Researcher: A phenylalanine on one of the target's strands lends its ring to this site, in an N-acetyltransferase from Actinomycetes.

The target is: MAVVDPPAVTLPTPCAPPAVPPSTRPSAVLPEARQVVLHVPEKRRYEVHVGGRRAGFTEYFESEGRRVFVHTEIGQAFSGRGLASAVVRHALEHTRTEGRRAAAICPFVSRWVAAHPEFDDVVVQRRP

The starting minibinder is: QSASSYEELARELGRIFIEVYFDEYFDDEDALRLLMRLFSGGQSRSRRKLAKEHPDVRELFERFASGERVSREEKREAVRRLFERIRRQ

Backbone model:
């Protein structure tokens, strides 16, 4: 990757819980941890659902053919599972398949795209 | 005006803020900070918080909520003036 200097991560804890001890249990006790990302165009957002509950979302405005991401939110009960990254990745991939450009006003999405140059074909560059 | 009417106005103004930013203030850090603060609580709720902190934003929302018809061009000019005021701080 070209000079990849991801934005300074202020804390590991905003998106990650305290260190979790290694699990000694198989993960199959309950079958419900299913993760799905849905596009909800009437609310102008992509939602990540876990076990049928909406865990978070990333919101956008449509502006001159661009999808401008303005806010990303993960419920505290779901923090530390990489869900913000998952919903943003899906949103940018979906935007690409629709032939649209994206822009990042949301601070999380802005930092995320700076660390993922494989999406430079989709995201409007801030500055050369 | 109803709560639905306020949400529609807030959404329309949000689009105009974004359009003016990309048309005229692209890569301006102060303008980008304003946008980030404006949208920090989502598509509409953060604008109430920002309006409490910035009387000019409150005045803008109140003026457009007054029921008097305001052209899109007038709304863009008001947004442009707000960007200019904040940049000078």
């Amino acid at each position: 990757m070209a000079v990849v200097d991801p934005p300074a991560v202020t804390l590991p804890t905003p998106c990650a819980p305290p260190a979790v001890p290694p699990s000694t249990r198989p993960s199959a006790v309950l079958p419900e941890a299913r993760q799905v990302v849905l596009h909800v165009p009437e609310k102008r957002r992509y939602e990540v659902h876990v076990g049928g509950r909406r865990a978070g979302f990333t919101e956008y405005f449509e502006s001159e053919g661009r999808r401008v991401f303005v806010h990303t939110e993960i419920g505290q009960a779901f923090s530390g599972r990489g869900l913000a990254s998952a919903v943003v990745r899906h949103a940018l991939e979906h935007t690409r398949t629709e032939g649209r450009r994206a822009a990042a006003i949301c601070p999380f999405v802005s930092r995320w795209v700076a660390a993922h140059p494989e999406f430079d074909d989709v995201v409007v560059q801030r500055r050369p | 005006q109803s709560a639905s009417s306020y949400e529609e106005l807030a959404r329309e103004l949000g689009r105009i803020f974004i359009e003016v930013y990309f048309d005229e203030y692209f890569d301006d850090e102060d303008a980008l900070r304003l946008l980030m603060r404006l949208f920090s609580g989502g598509q509409s709720r953060s604008r109430r918080k920002l309006a409490k902190e910035h009387p000019d934003v409150r005045e803008l929302f109140e003026r457009f909520a007054s029921g008097e018809r305001v052209s899109r061009e007038e709304k863009r000019e008001a947004v442009r003036r707000l960007f200019e005021r904040i940049r000078r701080q």

How do they meet?

Modeller: All structures and outcomes here are computed predictions, untested by experiment. Binder helices 1 and 2 cover target Phe61, Val68 and Val70 on the strands and Ile105 in a loop, while their connecting loop reaches target Arg126. Each mutant is compared with the reference, the best design so far.

Researcher: What about Ile18Gln+Gly41Tyr+Arg45His in the binder?

Modeller: Ile18 rests on target Phe61 and Val68, Gly41 grazes target His71, and Arg45 has no steady partner. The mutant is far less likely to bind, by the model, and has no reliable pose. Burying a polar amide against hydrophobic residues may be costly.

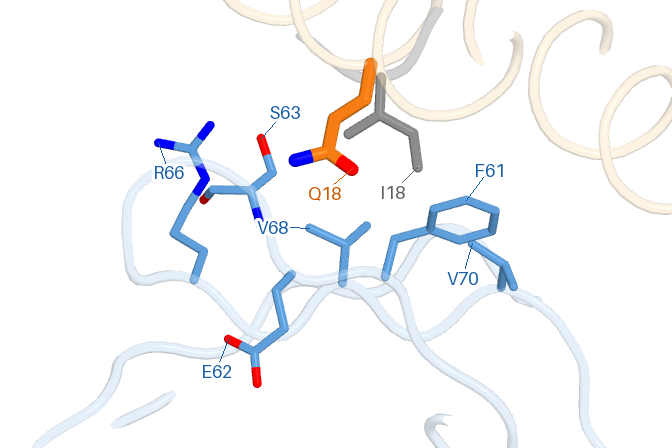
Ile18Gln near target Phe61 and Val68, with the old side chain gray, the new one orange and the target blue. In every panel, a dashed line is a polar contact in that particular model; the discussion ignores those that don't recur across predictions.

Researcher: And Glu19Ala+Gln43Glu+Lys75Leu?

Modeller: Glu19 brushes target Ser63; the others make no lasting contact. This is predicted to weaken binding greatly, leaving the placement uncertain. The contacts don't explain why.

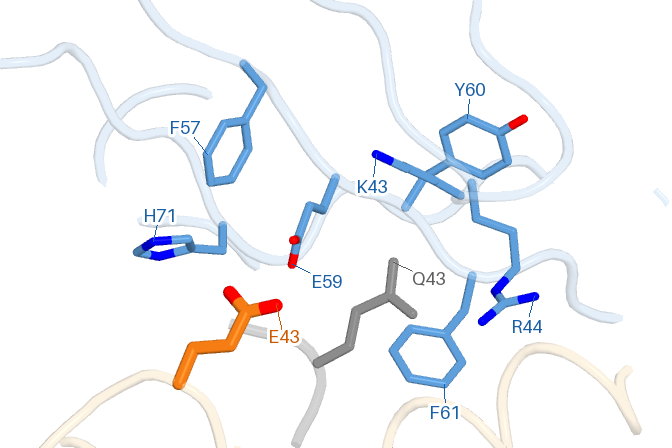
Gln43Glu with target Arg44 and Glu59.

Researcher: How does Arg15Val+Leu32Phe+Phe39Arg fare?

Modeller: Arg15 lies against target Phe61, Leu32 against Ile105, and Phe39 against Phe61 and Val70. It is far inferior by the score, with no dependable pose. Arginine would bring charge onto a greasy patch, one plausible cause.

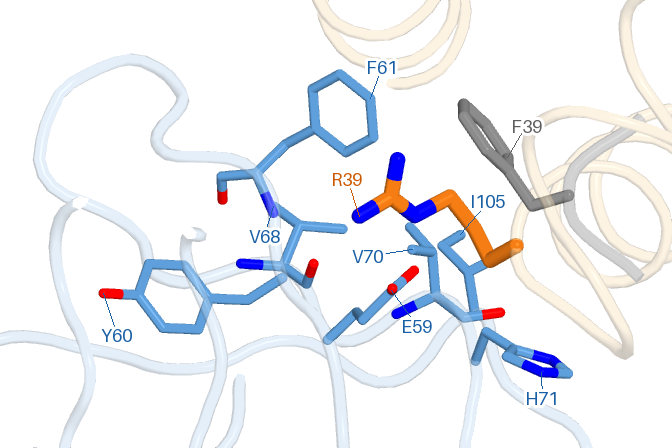
Phe39Arg with target Phe61 and Val70.

Researcher: What of Phe26Asn+Leu35Ala+Met36Phe?

Modeller: Phe26 covers target Val124, Gln125 and Arg126. Leu35 and Met36 share target Ile105, with Met36 also reaching Pro107. Predicted binding weakens sharply, and no clear arrangement emerges. Shrinking one side chain and stiffening its neighbour may spoil the fit around Ile105.

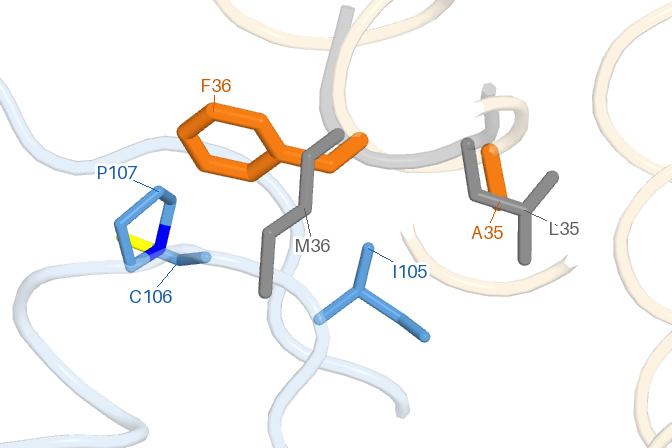
Met36Phe and Leu35Ala with target Ile105 and Pro107.

Researcher: Suppose we take Glu19Tyr+Phe39Tyr+Arg47Tyr?

Modeller: Glu19 skims target Ser63, Phe39 sits on Phe61 and Val70, and Arg47 lacks a regular partner. The model finds binding much less likely and cannot settle on a pose. Position 39 may have nowhere to put a hydroxyl.

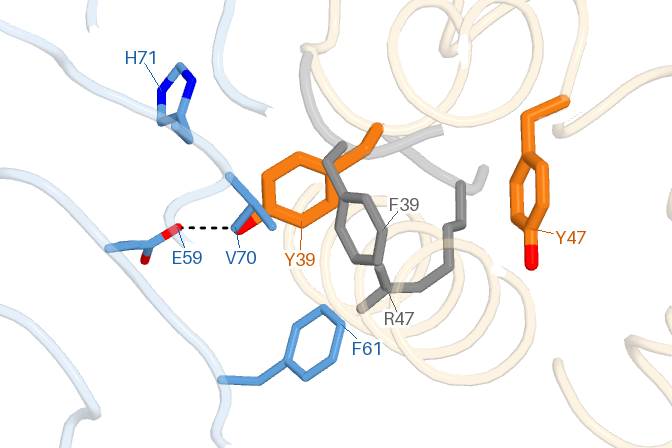
Phe39Tyr and Arg47Tyr with target Glu59, Phe61 and Val70.

Researcher: What does Asp27Asn+Glu29Ser+Gly41Ile do?

Modeller: All make only glancing contacts: Asp27 with target Arg126 and Arg127, Glu29 with Arg126, and Gly41 with His71. It is inferior by the score. The binder shifts, Asn27 replaces Phe26 against target Arg126, and binder Leu32 and Met36 reach target Pro128. Ser29 and Ile41 find no steady partner. Removing acids near arginines probably costs attraction.

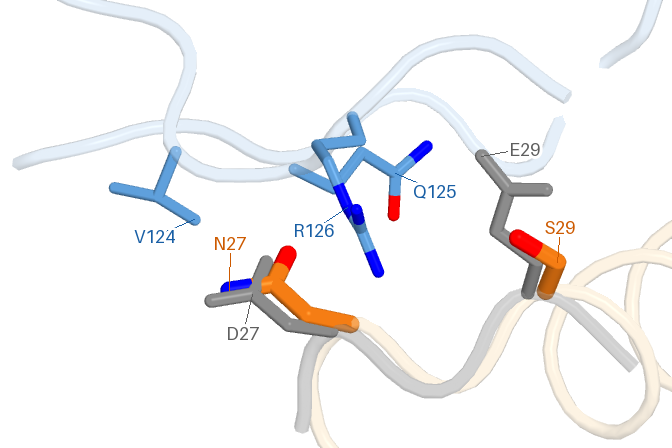
Asp27Asn and Glu29Ser with target Gln125 and Arg126.

Researcher: And Phe26Tyr+Leu35Gly+Phe39Trp?

Modeller: Phe26 lies along target Val124 to Arg126, Leu35 meets Ile105, and Phe39 meets Phe61 and Val70. Binding is predicted to weaken severely, with no trustworthy pose. Glycine removes packing and can loosen a helix, while tryptophan may be too bulky.

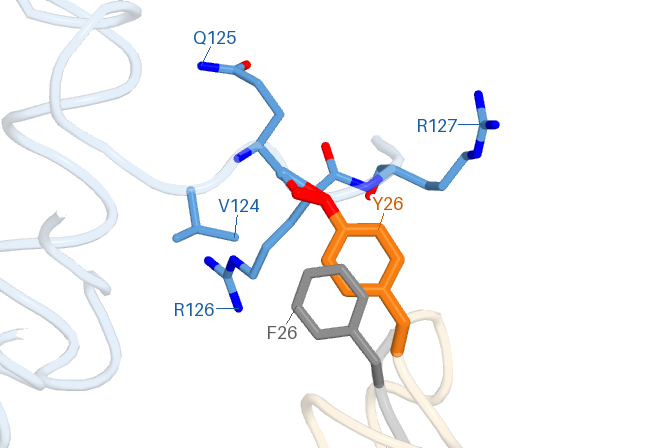
Phe26Tyr with target Val124, Gln125 and Arg126.

Researcher: Where does Arg15Val+Ile18Phe+Ser40Lys land?

Modeller: Arg15 and Ile18 lean on target Phe61, Ile18 also touches Val68, and Ser40 has a backbone hydrogen bond with His71. By the score it is far inferior, and its position is unresolved. A ring at 18 might crowd the strands.

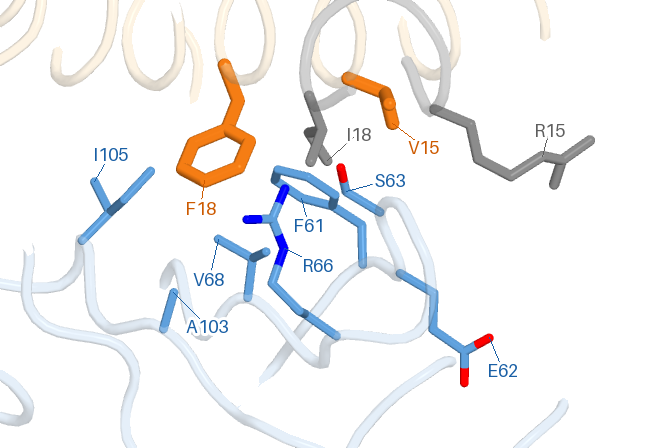
Ile18Phe and Arg15Val with target Phe61 and Val68.

Researcher: How about Asp23Tyr+Met36Val+Gln43Val?

Modeller: Asp23 sits near the like-charged target Glu64, Met36 spans Ile105 and Pro107, and Gln43 has no stable contact. The mutant is much less likely to bind, by the model, and lacks a convincing pose. Short, branched valine may reach poorly from 36, outweighing any relief of repulsion.

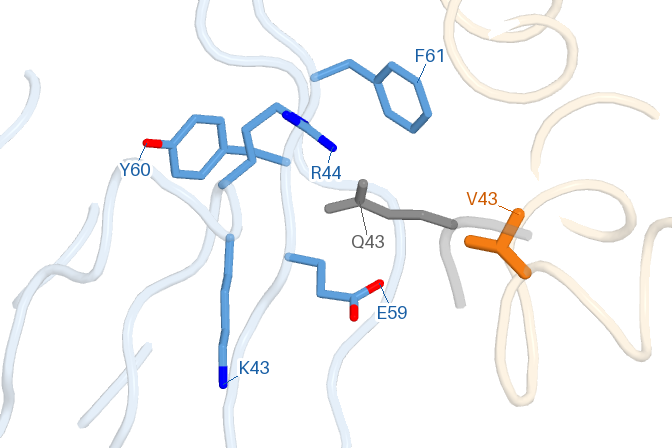
Gln43Val with target Arg44, Glu59 and Phe61.

Researcher: What happens with Gly14Gln+Tyr21Phe+Met36Gln?

Modeller: Gly14 hardly reaches target Phe61, Tyr21 rests on Ile105, and Met36 on Ile105 and Pro107. This is predicted to strengthen binding, and it becomes the reference. Gln14 packs against Phe61 and Phe21 stays on Ile105. Gln36 keeps methionine's contacts and adds a hydrogen bond to the Ile105 backbone, so similar reach with a polar tip seems to suit that spot.

Elsewhere, binder Phe26 gains a backbone hydrogen bond with target Arg126, Glu29 a salt bridge with it, and Asp27 a hydrogen bond to the Arg127 backbone. No single change can claim the gain.

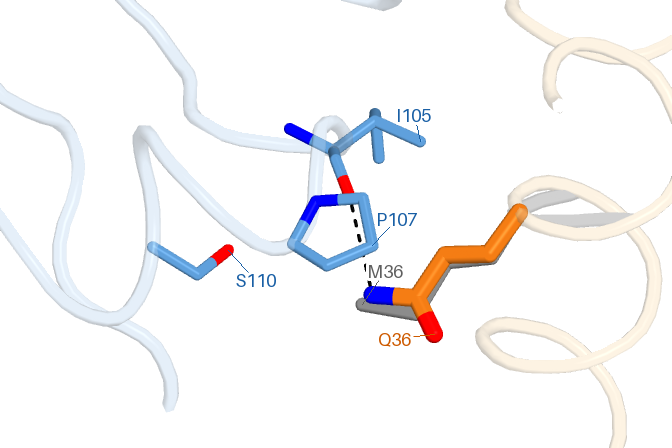
Met36Gln with target Ile105 and Pro107.

Researcher: From there, Arg11Tyr+Ile18Val+Phe22Glu?

Modeller: Arg11 presses against target Arg44 despite their like charges, Ile18 touches Phe61 and Val68, and Phe22 lies on Arg66, Val68 and Ala103. It is far inferior by the score, without a credible pose. Trimming 18 and charging 22 could strip the nonpolar cover from Val68.

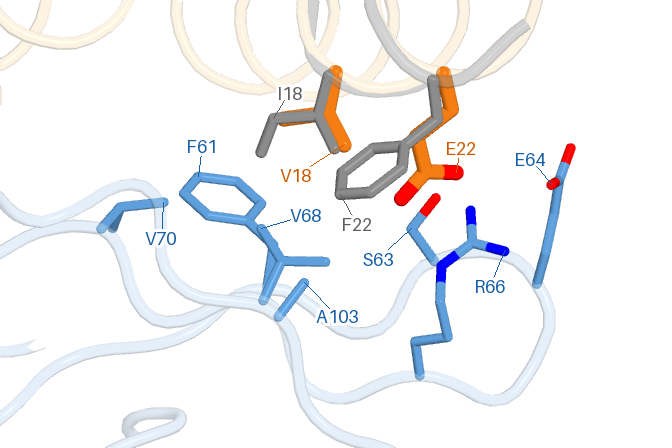
Phe22Glu and Ile18Val with target Arg66, Val68 and Ala103.

Researcher: And Glu19Gln+Phe22Lys+Asp27Tyr?

Modeller: Glu19 grazes target Ser63, Phe22 covers Arg66, Val68 and Ala103, and Asp27 bonds to the Arg127 backbone. The model makes binding far less likely and leaves the pose undetermined. Lysine would lose the ring's packing and might repel Arg66.

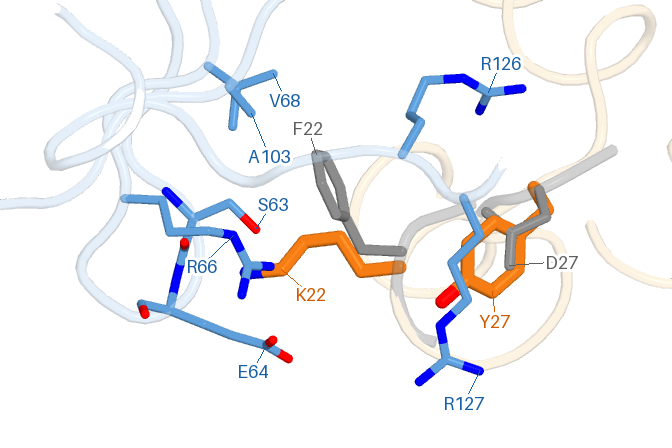
Phe22Lys and Asp27Tyr with target Arg66, Val68 and Arg127.

Researcher: What comes of Glu29Gln+Leu32Asp+Phe39Leu?

Modeller: Glu29 pairs with target Arg126, and Leu32 touches Ile105 and Arg126. Phe39, on target Phe61 and Val70, now also has a backbone hydrogen bond with His71. A large weakening of binding is predicted, with no reliable placement. Losing a salt bridge and putting an acid beside Ile105 could both contribute.

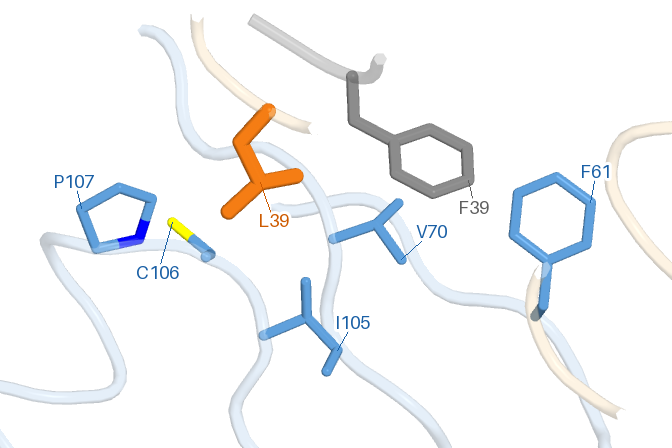
Phe39Leu with target Phe61, Val70 and Ile105.

Researcher: What about Glu19Arg+Phe39Leu+Gly41Arg?

Modeller: Glu19 and Gly41 just brush target Ser63 and His71 respectively, while Phe39 engages Phe61, Val70 and His71. The mutant is far inferior by the score. In a shifted pose, Arg19 meets target Phe61 and Arg41 meets Leu11, but Leu39 only skims Val70 and Ile105. Binder Arg11 and Gln14 lose their contacts. Leucine seems unable to fill the ring's space.

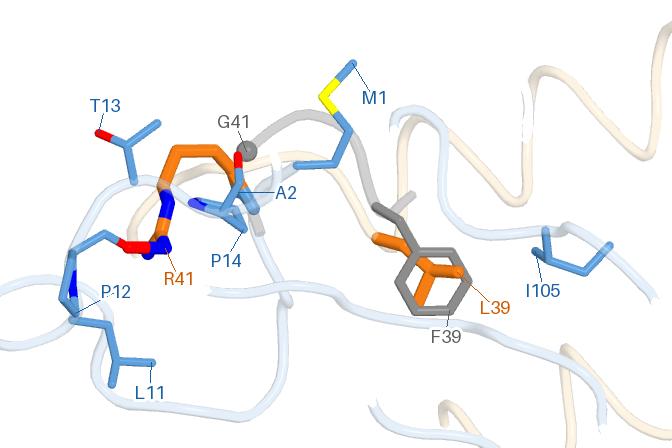
Phe39Leu and Gly41Arg with target Leu11 and Ile105.

Researcher: And Arg15Lys+Phe22Tyr+Phe39Arg?

Modeller: Arg15 now lightly touches target Phe61 and Glu62. Phe22 sits on target Arg66, Val68 and Ala103, and Phe39 on Phe61 and Val70. Binding is much less likely, by the model, and no pose is convincing. Charge on the hydrophobic patch is again a suspect.

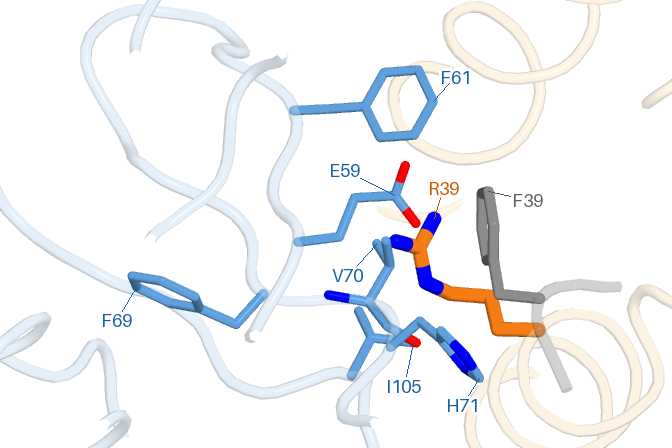
Phe39Arg with target Phe61, Val70 and His71.

Researcher: How does Asp23Glu+Phe26Pro+Gly42Pro compare?

Modeller: Asp23 neighbours target Glu64, Phe26 lines Val124 to Arg126 with its backbone bond, and Gly42 grazes His71. The changes are predicted to weaken binding. Glu23 keeps the charge clash, Pro42 still grazes His71, and Pro26 scarcely meets Arg126. The binder moves, with Asp27 losing its hydrogen bond and Leu32 leaving target Ile105. Proline, rigid and lacking a backbone NH, may distort the loop.

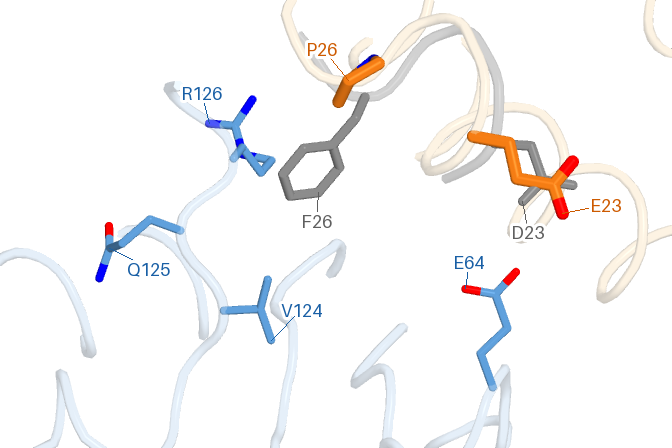
Phe26Pro and Asp23Glu with target Glu64 and Arg126.

Researcher: What of Gln14Leu+Asp27Leu+Phe39Ile?

Modeller: Gln14 touches target Phe61, Asp27 bonds to Arg127, and Phe39 contacts Phe61, Val70 and His71. By the score, this is inferior. Leu14 keeps Phe61, and Leu27 rests on Arg126 without the hydrogen bond. Ile39 packs against Val70 and Ile105 but loses Phe61 and His71, suggesting that hydrophobicity alone cannot replace the ring.

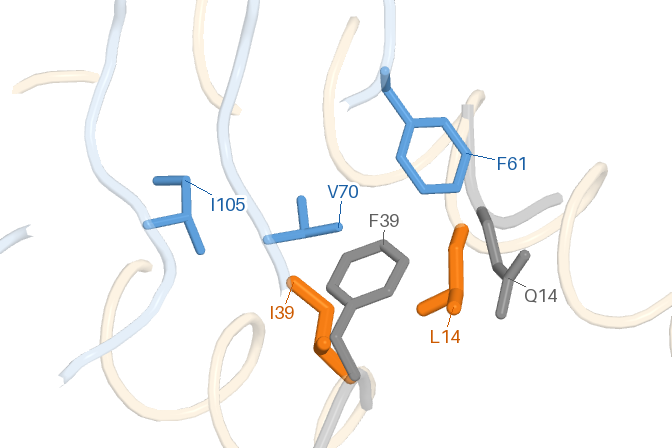
Phe39Ile and Gln14Leu with target Phe61, Val70 and Ile105.

Researcher: And Phe21His+Leu35Asn+Gly42Lys?

Modeller: Phe21 and Leu35 both lean on target Ile105, and Gly42 skims His71. Predicted binding is far weaker. His21 and Lys42 hold no steady contact, and Asn35 hardly reaches Ile105. The binder slides, so Arg11 pairs with target Glu59 but Phe39 leaves Phe61 and Val70. Polar side chains probably grip Ile105 poorly from these positions.

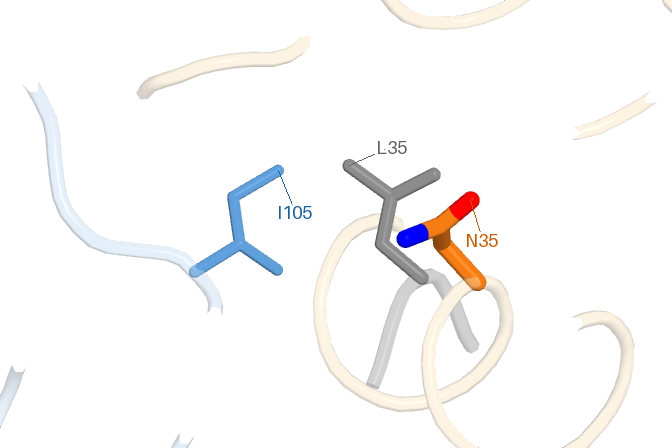
Leu35Asn with target Ile105.

Researcher: What does Arg11Tyr+Phe26Glu+Ser46Arg give?

Modeller: Arg11 abuts the like-charged target Arg44, Phe26 lies along Val124 to Arg126, and Ser46, in helix 3, has no steady partner. The mutant is far more likely to bind, by the model, and becomes the reference. Tyr11 hydrogen-bonds to Arg44 and packs against it and Phe61. Glu26 keeps the packing and backbone bond with Arg126, and Arg46 forms a salt bridge with target Glu59. Binder Phe22 gains target Ile105 as Phe21 loses it, and Asp27 gives up its hydrogen bond.

Better charge matching probably helps, though no change is isolated. Arg11Tyr also appeared with Ile18Val+Phe22Glu, which suggests those companions caused that earlier loss.

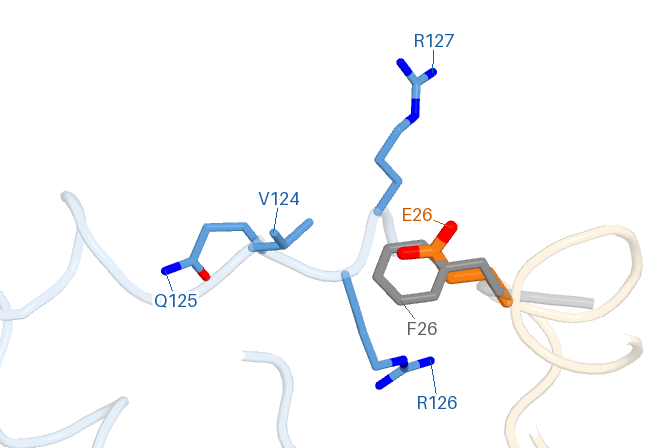
Phe26Glu with target Gln125, Arg126 and Arg127.

Researcher: Which design is best overall?

Modeller: That one, carrying Arg11Tyr+Gly14Gln+Tyr21Phe+Phe26Glu+Met36Gln+Ser46Arg. It is far superior to the start by the score, with a confidently predicted interface.

Its sequence is: QSASSYEELAYELQRIFIEVFFDEYEDDEDALRLLQRLFSGGQSRRRRKLAKEHPDVRELFERFASGERVSREEKREAVRRLFERIRRQ

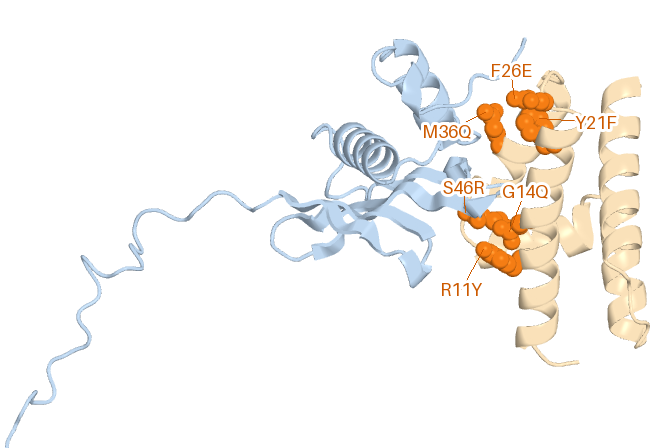
The whole final complex, target pale blue and binder pale orange, with side chains that differ from the start as orange spheres.

Researcher: So what does this target want from a binder?

Modeller: The predictions favor a closely fitted nonpolar centre: binder Ile18, Phe22 and Phe39 over target Phe61, Val68 and Val70, with Leu32 and Leu35 on target Ile105. Around it they favor polar partners: Gln14 on target Phe61, Gln36 at the Ile105 backbone, Tyr11 at Arg44, Arg46 opposite Glu59, and Glu26 and Glu29 beside Arg126.

Since changes always come in groups, the warnings are inferences. Avoid charge or altered size in the centre, especially at 39, where every mutant replacing phenylalanine fares worse. Avoid glycine at 35, proline in the contacting loop, and removing the acid at 29.